The target is a DUF1858 domain-containing protein from a Chloroflexota bacterium.

Target sequence: MARRMRITRKTRIEDILDRYPHAVAVLDEFGVYFDPFTYVNLKATVEEAAGYNAVKDHKAFLHALQKAVDNPPPKE

Starting antibody Fv (heavy-chain residues marked H:, light-chain L:, target residues unprefixed, each chain numbered sequentially): VH: EVQLQQSGPELVKPGASVKVSCKASGYDISKYGTYWVKQNHGESLEWIAYINLKDNLLFYNQKFQGKATVTLDKSSSTAFMHLNSLTSEDSAVYYCARIDSAYGFWGQGTLVTVSA VL: QAVVTQESALTTSPGETVTLTCRSSTGAVTMDNWANWVQEKPDHLFSGLIGVTSIRYPGVPARFSGSLTGDKAVLTITGAQTEDEAIYFCALFYDPHWVFGGGTKLTVL

Structure prediction before any mutation:
């Protein structure tokens, strides 16, 4: 069984989504979104993405990401 | 809730210009990127342009530089694409779209027919 | 100049799992290509399915999934439905422009 990823302020968003694509719902909840022309958020760390998007509560954002990683959805 | 409503079909003569509108509802169009796409007779798709006012970004497919000009009006939540010097090769269905990590939403399309 | 290649047509039956592929002429498809899957139904009705390779857009049924497999982007429909009969386009980003594949016509008997 693969070890769950520890989410820190320095974890890159793209690394989270590569392994845990369902975490995109947390990004959407906190107003963090991206497309290829604004890929800065995808290449960013958690703390950089929160700053770029003016996320109000950075600690809540980080905890929500960890919660999503720790609680993957049932298999489809 | 998210909706992109495009202007109606256009029938025009060669050499004319058209302006296609794309009104966003359910979000502030000035905060997200908007794409324009051409669907040709053979149903192939070509990317035309991308505009994002928030980050002051404007990109064109080189094939459409000089042909297409895209703008955005924040107050009406409407994106526009202007096509100039139309020829029969410009006859197509044109789409606006919002494509990002949150949505992949397309307008209903605008048929442009260039006929003598 | 990059070319994006898809199967021209595929046939499946209700309840079957079907896989659509999206190949890049420049090499392996990666996350940097931002693989995007779009469904076209009659009459030019386009709906986004999958963005950023694997992100299912709101309202898209769970039977649709996107992934990178081998060197390709892949759209998998697990338990195909008759209403899934449509044309499926993939698009790949090659900074700073997008290239669409030719589309796959999926027939569900």

All structures and binding effects described here were predicted by computation, and none was measured.

## Mutant 1: H:Y50D

H:Tyr50, in CDR-H2, hydrogen-bonded to Asp35 and lay against both it and Phe37 in a target loop. The swap to aspartate underperformed the starting design in silico, and no reliable binding pose emerged. Trading an aromatic hydrogen-bond donor for a short acid probably cost packing and brought negative charge toward Asp35.

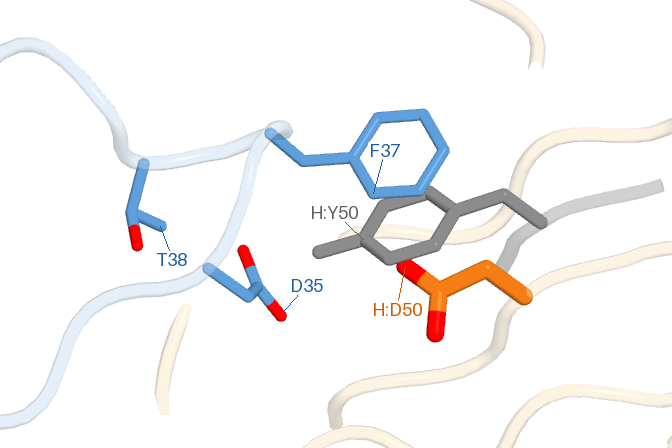
H:Y50D near Asp35, Phe37 and Thr38, with the old side chain gray, the new one orange and target residues blue. Dashes in these pictures mark polar contacts in a single prediction; the description keeps to bonds found in a majority of the models.

## Mutant 2: L:M31Y

L:Met31, in CDR-L1, only grazed Asp18 on a target helix. Tyrosine here was predicted to be neutral. The ring settled against Leu42, apparently exchanging one minor contact for another, and the starting design stayed in place.

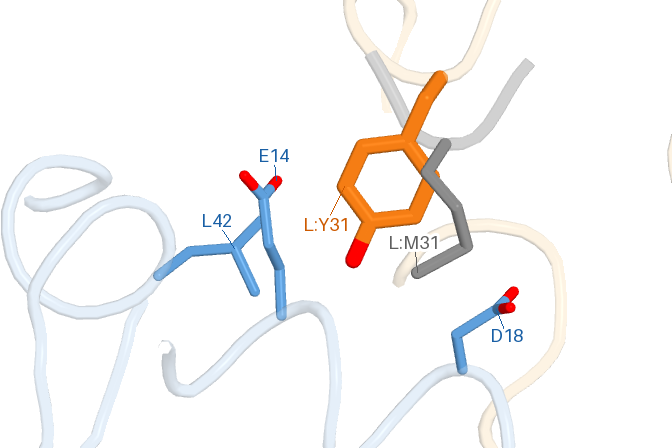
L:M31Y with Glu14, Asp18 and Leu42.

## Mutant 3: H:Y50K/L:F93M/L:P96H

All three swaps bordered Phe37. H:Tyr50 engaged it along with Asp35, while in CDR-L3, L:Phe93 packed against Pro36 and Phe37, and L:Pro96 brushed Phe37. The combination was predicted to be deleterious, and its placement on the target was uncertain. Lysine might have complemented Asp35, but removing two rings around Phe37 may have outweighed that.

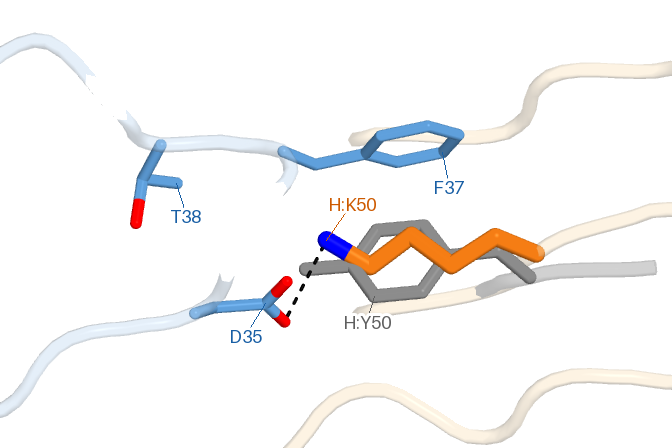
H:Y50K beside Asp35, Phe37 and Thr38.

## Mutant 4: H:Y32E/H:G33F

In CDR-H1, H:Tyr32 rested against target Tyr33, and H:Gly33 made marginal contact with Asp35. This mutant underperformed in silico and gave no dependable pose. Either the lost aromatic contact or crowding from a ring in place of glycine could have been responsible.

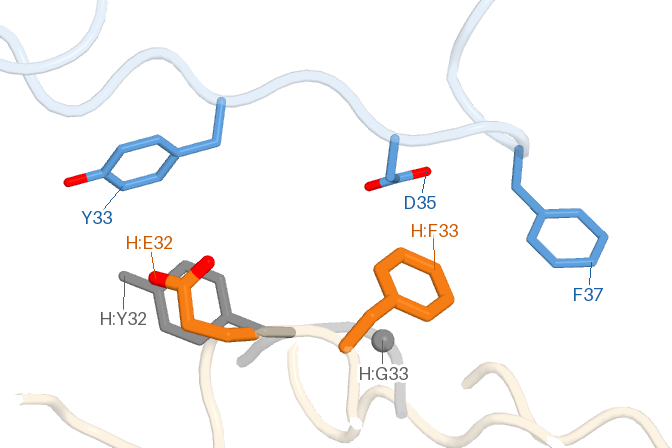
H:Y32E/H:G33F with target Tyr33, Asp35 and Phe37.

## Mutant 5: H:Y35I/L:F93I

H:Tyr35, in CDR-H1, touched Phe37, and L:Phe93 touched Pro36 and Phe37. With isoleucine at both, the mutant outperformed the start in silico and became the best design so far.

L:Ile93 kept both contacts, whereas H:Ile35 made no consistent one and framework H:Trp47 lost Phe37. Farther away, H:Asp55 gained a hydrogen bond to the Tyr39 backbone, L:Val52 reached Leu42 and L:Ile55 reached Leu17. Smaller hydrophobic side chains may have let the target seat differently, although neither swap was tested alone.

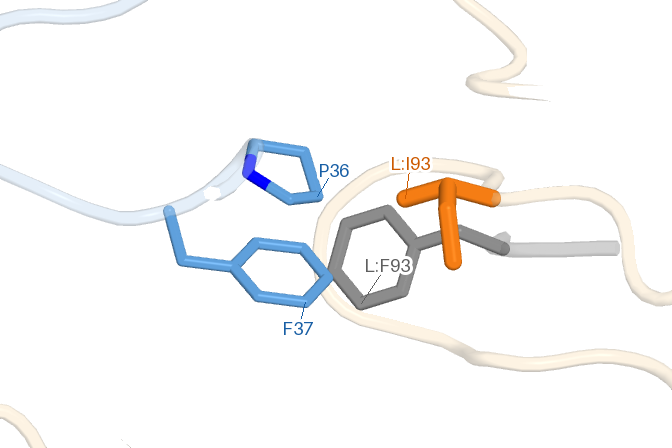
L:F93I against Pro36 and Phe37.

## Mutant 6: L:W34G

L:Trp34, in CDR-L1, spread across Phe34, Asp35, Pro36 and Leu42. Removing its side chain was predicted to be neutral, and the swap was not kept. Glycine only skimmed Tyr39. H:Ile35 picked up Pro36 and Phe37 and H:Trp47 regained Phe37, while H:Leu57 and L:Ile93 lost Phe37 and H:Asp55 lost its bond to the Tyr39 backbone. Repacking may have compensated for the missing ring.

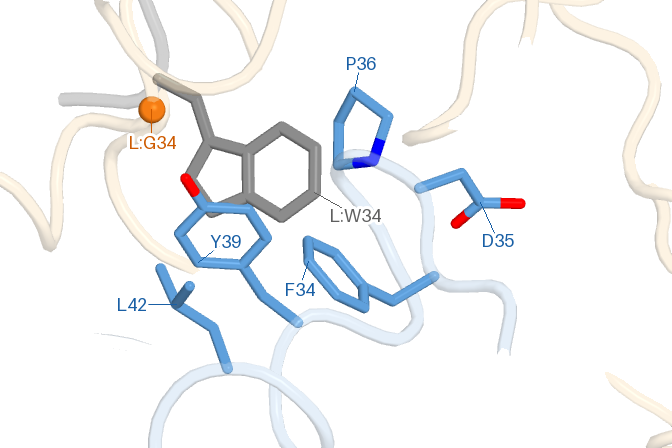
L:W34G with Phe34, Asp35, Pro36, Tyr39 and Leu42.

## Mutant 7: H:S101M/L:D32N/L:W34L

H:Ser101, in CDR-H3, contacted Phe34 and hydrogen-bonded to its backbone through both main chain and side chain. L:Asp32, in CDR-L1, formed a salt bridge with Lys43 but also sat near the like-charged Glu14, and L:Trp34 covered Phe34 to Pro36 and Leu42. The mutant underperformed by a wide margin in silico, with no trustworthy pose. Losing the salt bridge may have contributed, but the three effects could not be separated.

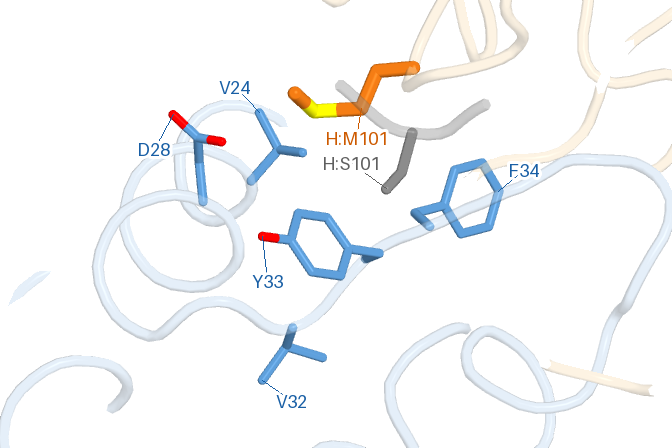
H:S101M among Val24, Asp28, Val32, Tyr33 and Phe34.

## Mutant 8: H:S101I

Here H:Ser101, the hydrogen-bonding partner of Phe34, was changed alone. Isoleucine was predicted to be strongly beneficial, and this became the best design so far.

The main-chain bond to Phe34 survived, and the new side chain packed among Leu17, Val24, Phe34 and Leu42. Filling this hydrophobic pocket was probably worth much more than the serine hydroxyl's bond. Nearby, H:Ala102 lost Tyr33, but H:Asp100 packed against it, H:Gly33 gained a backbone hydrogen bond to it, and H:Tyr103 reached Asp28.

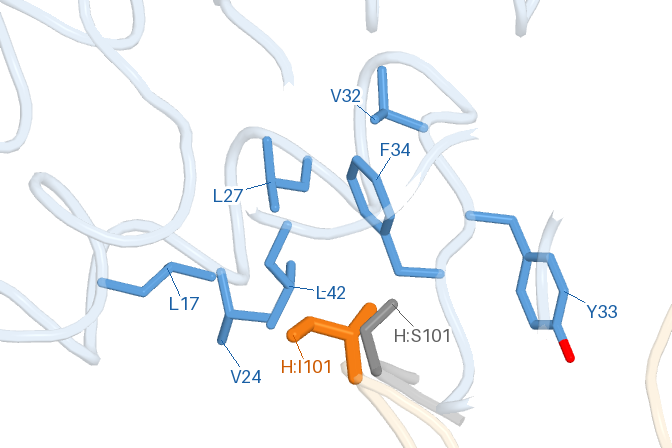
H:S101I with Leu17, Val24, Leu27, Val32, Tyr33, Phe34 and Leu42.

## Mutant 9: L:M31F

L:Met31 now lay against Asp18. Phenylalanine made no appreciable difference in silico and was not retained. It contacted Glu14 and Leu42 instead, but like tyrosine, an uncharged ring seemed to offer this acidic edge little.

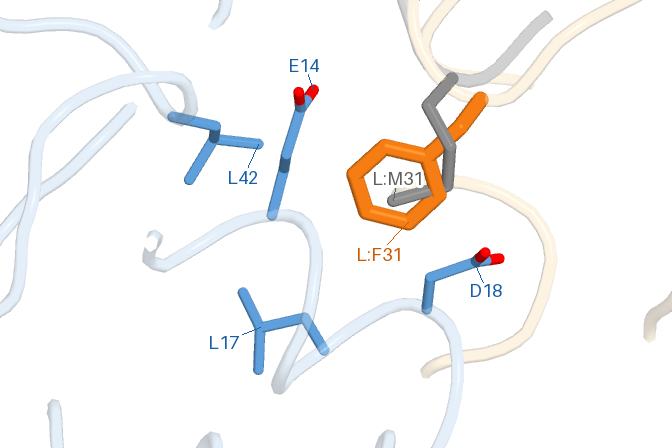
L:M31F near Glu14, Leu17, Asp18 and Leu42.

## Mutant 10: H:D100P/L:I55E/L:D95S

H:Asp100, in CDR-H3, touched Tyr33 and Asp35. L:Ile55, in CDR-L2, covered Leu17, Pro21 and Val24, while L:Asp95, in CDR-L3, just reached Phe37. Together the swaps were predicted to be highly deleterious, and the pose was unresolved. Glutamate would be a poor match for that nonpolar helical surface, and proline could have distorted the backbone beside H:Ile101.

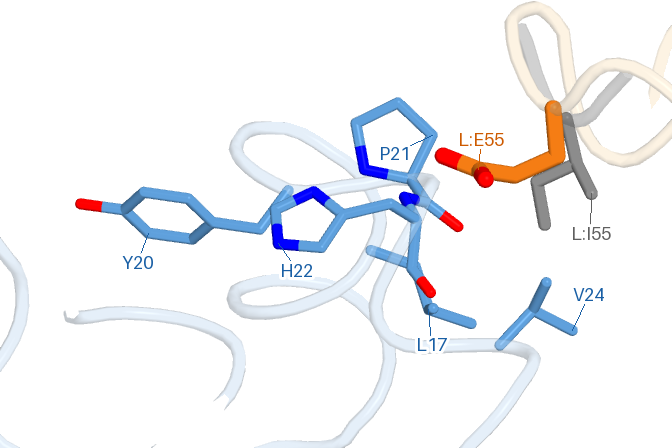
L:I55E, overlaid on the earlier design's pose, with Leu17, Tyr20, Pro21, His22 and Val24.

## Mutant 11: H:I101S/L:P96N

H:Ile101 filled the pocket by Phe34, and L:Pro96 lightly touched Phe37. In silico, this pair greatly underperformed the best design so far.

Serine recovered its side-chain hydrogen bond but gave up Leu17, Val24 and Leu42. The contacts of H:Gly33 with Tyr33 and H:Tyr103 with Asp28 also disappeared. L:Asn96 packed against Phe37 and L:Arg56 gained a salt bridge to Glu76, evidently without making up the loss. Given mutant 8, the emptied pocket was the likeliest cause.

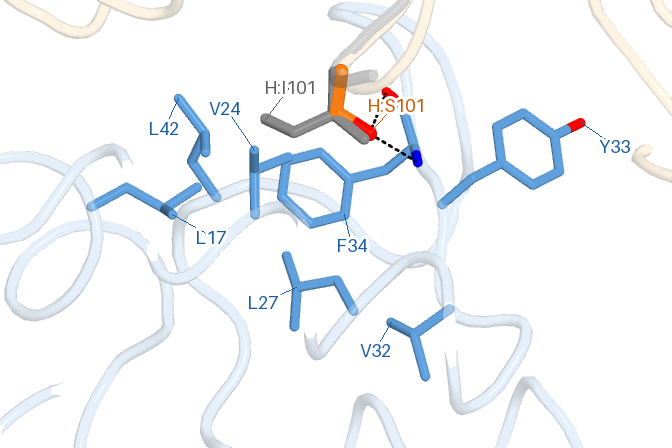
H:I101S with Leu17, Val24, Leu27, Val32, Tyr33, Phe34 and Leu42.

## Mutant 12: H:F59Y/L:W34Q

H:Phe59, in CDR-H2, packed against Phe37, and L:Trp34 spanned Phe34 to Pro36 and Leu42. The predicted effect was strongly deleterious.

H:Tyr59 kept Phe37, L:Gln34 retained only Leu42, and H:Asp55 lost a hydrogen bond to Tyr52. Since glycine had been tolerated in an earlier background, the missing tryptophan was not a sufficient explanation. A polar amide against a largely nonpolar surface, or the added hydroxyl near Phe37, may have been costly.

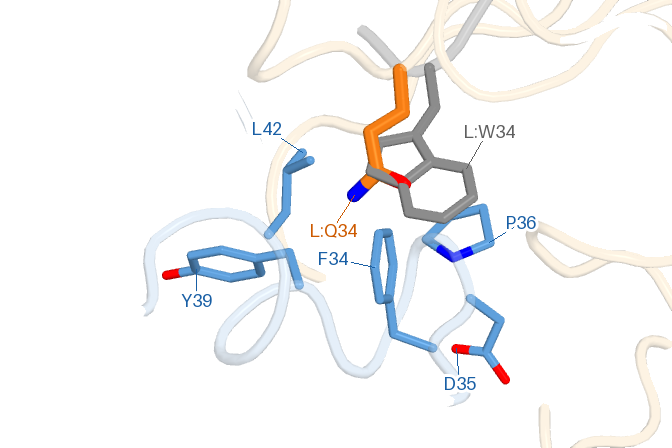
L:W34Q with Phe34, Asp35, Pro36, Tyr39 and Leu42.

## Mutant 13: H:D55V

H:Asp55, in CDR-H2, packed against Tyr39 and hydrogen-bonded to both Tyr39 and Tyr52. Valine underperformed severely in silico and held no stable contact with the target. A branched, nonpolar side chain may have suited this polar site or the CDR's conformation poorly.

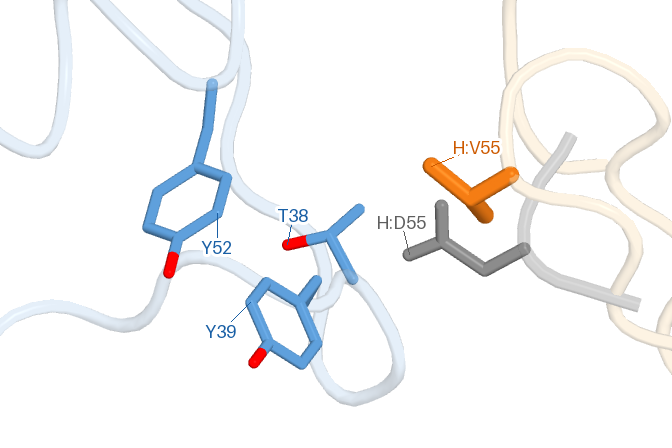
H:D55V near Thr38, Tyr39 and Tyr52.

## Mutant 14: H:K31Y/L:M31Y/L:I93Y

H:Lys31, in CDR-H1, grazed Tyr33, L:Met31 touched Asp18, and L:Ile93 packed against Pro36 and Phe37. Tyrosine at all three was predicted to be very deleterious.

Only L:Tyr31 engaged the target steadily, at Glu14 and Asp18. H:Trp47, H:Lys54 and H:Ile99 gained packing, but H:Gly33 and H:Asp100 lost Tyr33, and H:Asp55 lost its bond to Tyr52. L:M31Y had earlier been neutral, so suspicion fell on the other swaps, particularly the bulky, more polar L:Tyr93.

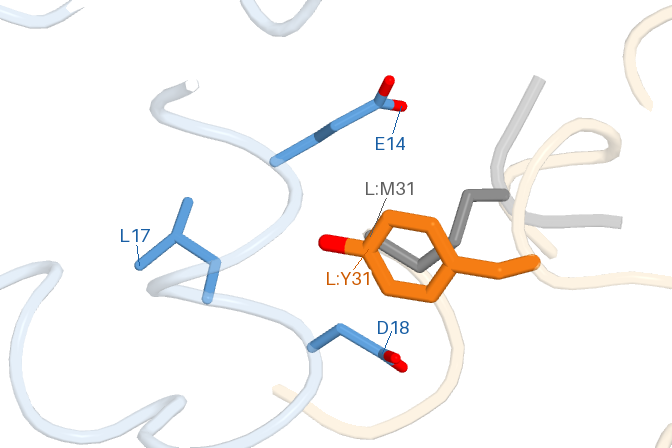
L:M31Y beside Glu14, Leu17 and Asp18.

## Mutant 15: H:D55W/H:D100M/L:M31H

H:Asp55 bonded to Tyr39 and Tyr52, H:Asp100 lay against Tyr33 and Asp35, and L:Met31 touched Asp18. This mutant underperformed badly in silico and could not be placed with confidence. A large hydrophobic residue at H:55 would fit the pattern of valine, though the other swaps may have shared the blame.

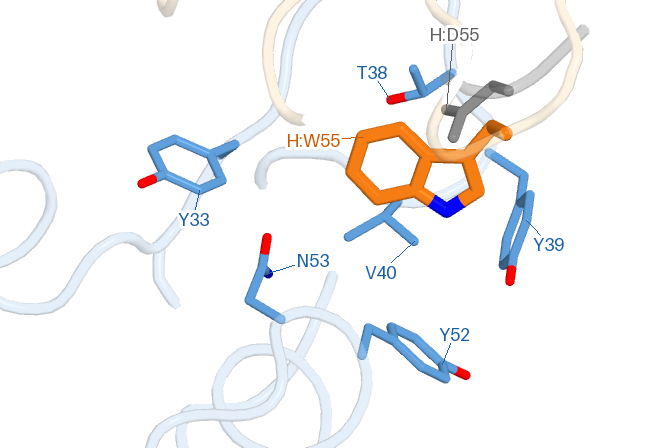
H:D55W with Tyr33, Thr38, Tyr39, Val40, Tyr52 and Asn53.

## Mutant 16: H:D55S

This swap again replaced H:Asp55, the partner of Tyr39 and Tyr52. Serine was predicted to be neutral and was not carried forward. Like valine, it had no lasting target contact, so lost hydrogen bonds could not explain their different outcomes. The position seemed to tolerate a small polar residue, perhaps for reasons of solvation or loop shape.

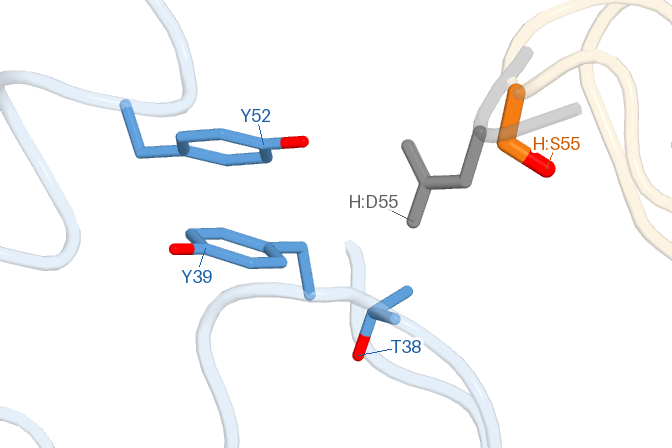
H:D55S near Thr38, Tyr39 and Tyr52.

## Mutant 17: H:A102S/L:M31R/L:S54K

H:Ala102, in CDR-H3, touched Asp28, L:Met31 touched Asp18, and L:Ser54, in CDR-L2, skimmed Leu17 and Pro21. The mutant outperformed the best design so far in silico and took its place.

L:Arg31 formed salt bridges with Glu14, Asp15 and Asp18. L:Lys54 paired with Asp18, hydrogen-bonded to its backbone and packed against Pro21, while H:Ser102 kept the Asp28 contact. Positive charge facing this acidic helix was the probable source of the gain, although no single swap was isolated.

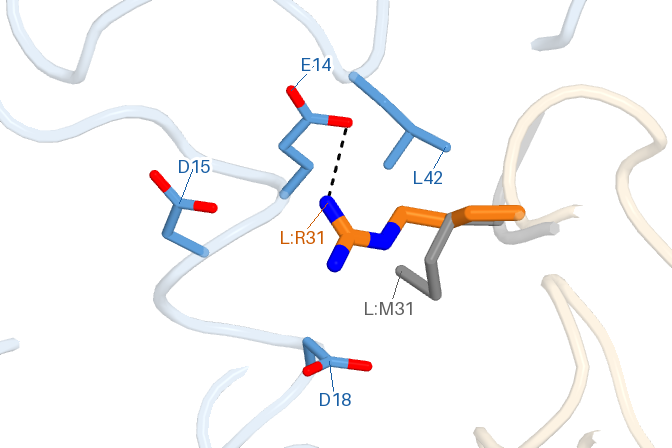
L:M31R with Glu14, Asp15, Asp18 and Leu42.

## Mutant 18: H:Y50R/L:I55V/L:I93L

H:Tyr50 engaged Asp35 and Phe37, L:Ile55 covered Leu17 and Val24, and L:Ile93 met Pro36 and Phe37. These swaps were together predicted to be deleterious.

H:Arg50 made a salt bridge to Asp35 and kept Phe37, which H:Trp47 also regained. However, L:Val55 traded Leu17 for Pro21, L:Leu93 traded Phe37 for Tyr39, H:Lys54 lost Tyr52, and H:Asp55 lost its bonds to Tyr52 and the Tyr39 backbone. The new charge pair apparently did not offset the altered fit.

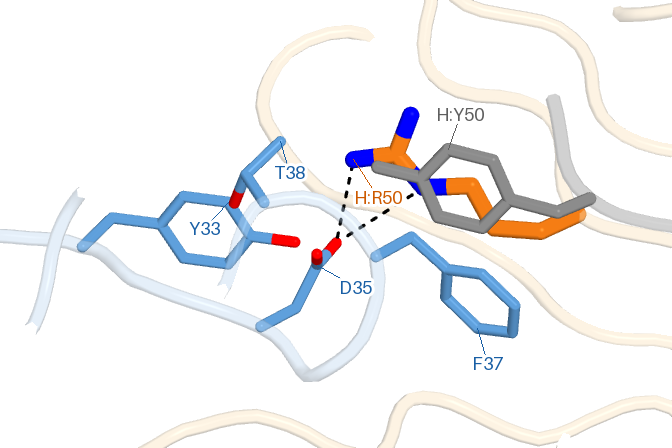
H:Y50R with Tyr33, Asp35, Phe37 and Thr38.

## The final design and what the target wants

Mutant 17 was the best overall, carrying H:Y35I/H:S101I/H:A102S/L:M31R/L:S54K/L:F93I. It far outperformed the start in silico, with a confidently predicted interface.

Final sequence: VH: EVQLQQSGPELVKPGASVKVSCKASGYDISKYGTIWVKQNHGESLEWIAYINLKDNLLFYNQKFQGKATVTLDKSSSTAFMHLNSLTSEDSAVYYCARIDISYGFWGQGTLVTVSA VL: QAVVTQESALTTSPGETVTLTCRSSTGAVTRDNWANWVQEKPDHLFSGLIGVTKIRYPGVPARFSGSLTGDKAVLTITGAQTEDEAIYFCALIYDPHWVFGGGTKLTVL

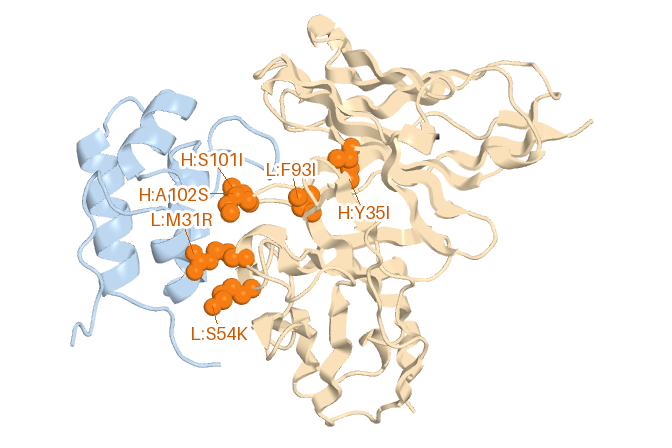
The whole final complex, with the target pale blue, the binder pale orange and side chains that differ from the start as orange spheres.

The predictions most clearly favored isoleucine at H:101, reaching into the hydrophobic pocket by Leu17 and Phe34 while keeping its main-chain bond to Phe34. The best design flanked this with nonpolar packing from L:Ile55, L:Val52 and L:Trp34, although glycine was tolerated at L:34.

Around Pro36 and Phe37, they favored a hydrophobic cradle of L:Ile93, L:Trp98, H:Phe59 and H:Tyr50, the last also hydrogen-bonding to Asp35, with isoleucine at nearby H:35. Target Tyr33 was held by H:Tyr32, H:Gly33, H:Asn52 and H:Asp100, and Asp28 by H:Ser102 and H:Tyr103.

At the rim, they favored basic residues at L:31 and L:54, tested only in combination, facing Glu14, Asp15 and Asp18. L:Asp32 stayed paired with Lys43, and H:55 did best with a small polar side chain. Aromatics at L:31 offered no predicted gain. The predictions argued against hydrophobic residues at H:55, a return to serine at H:101 and charged replacements for H:Tyr50. Less certainly, since these came with other swaps, they also disfavored glutamate at L:55, glutamine at L:34 and tyrosine at L:93.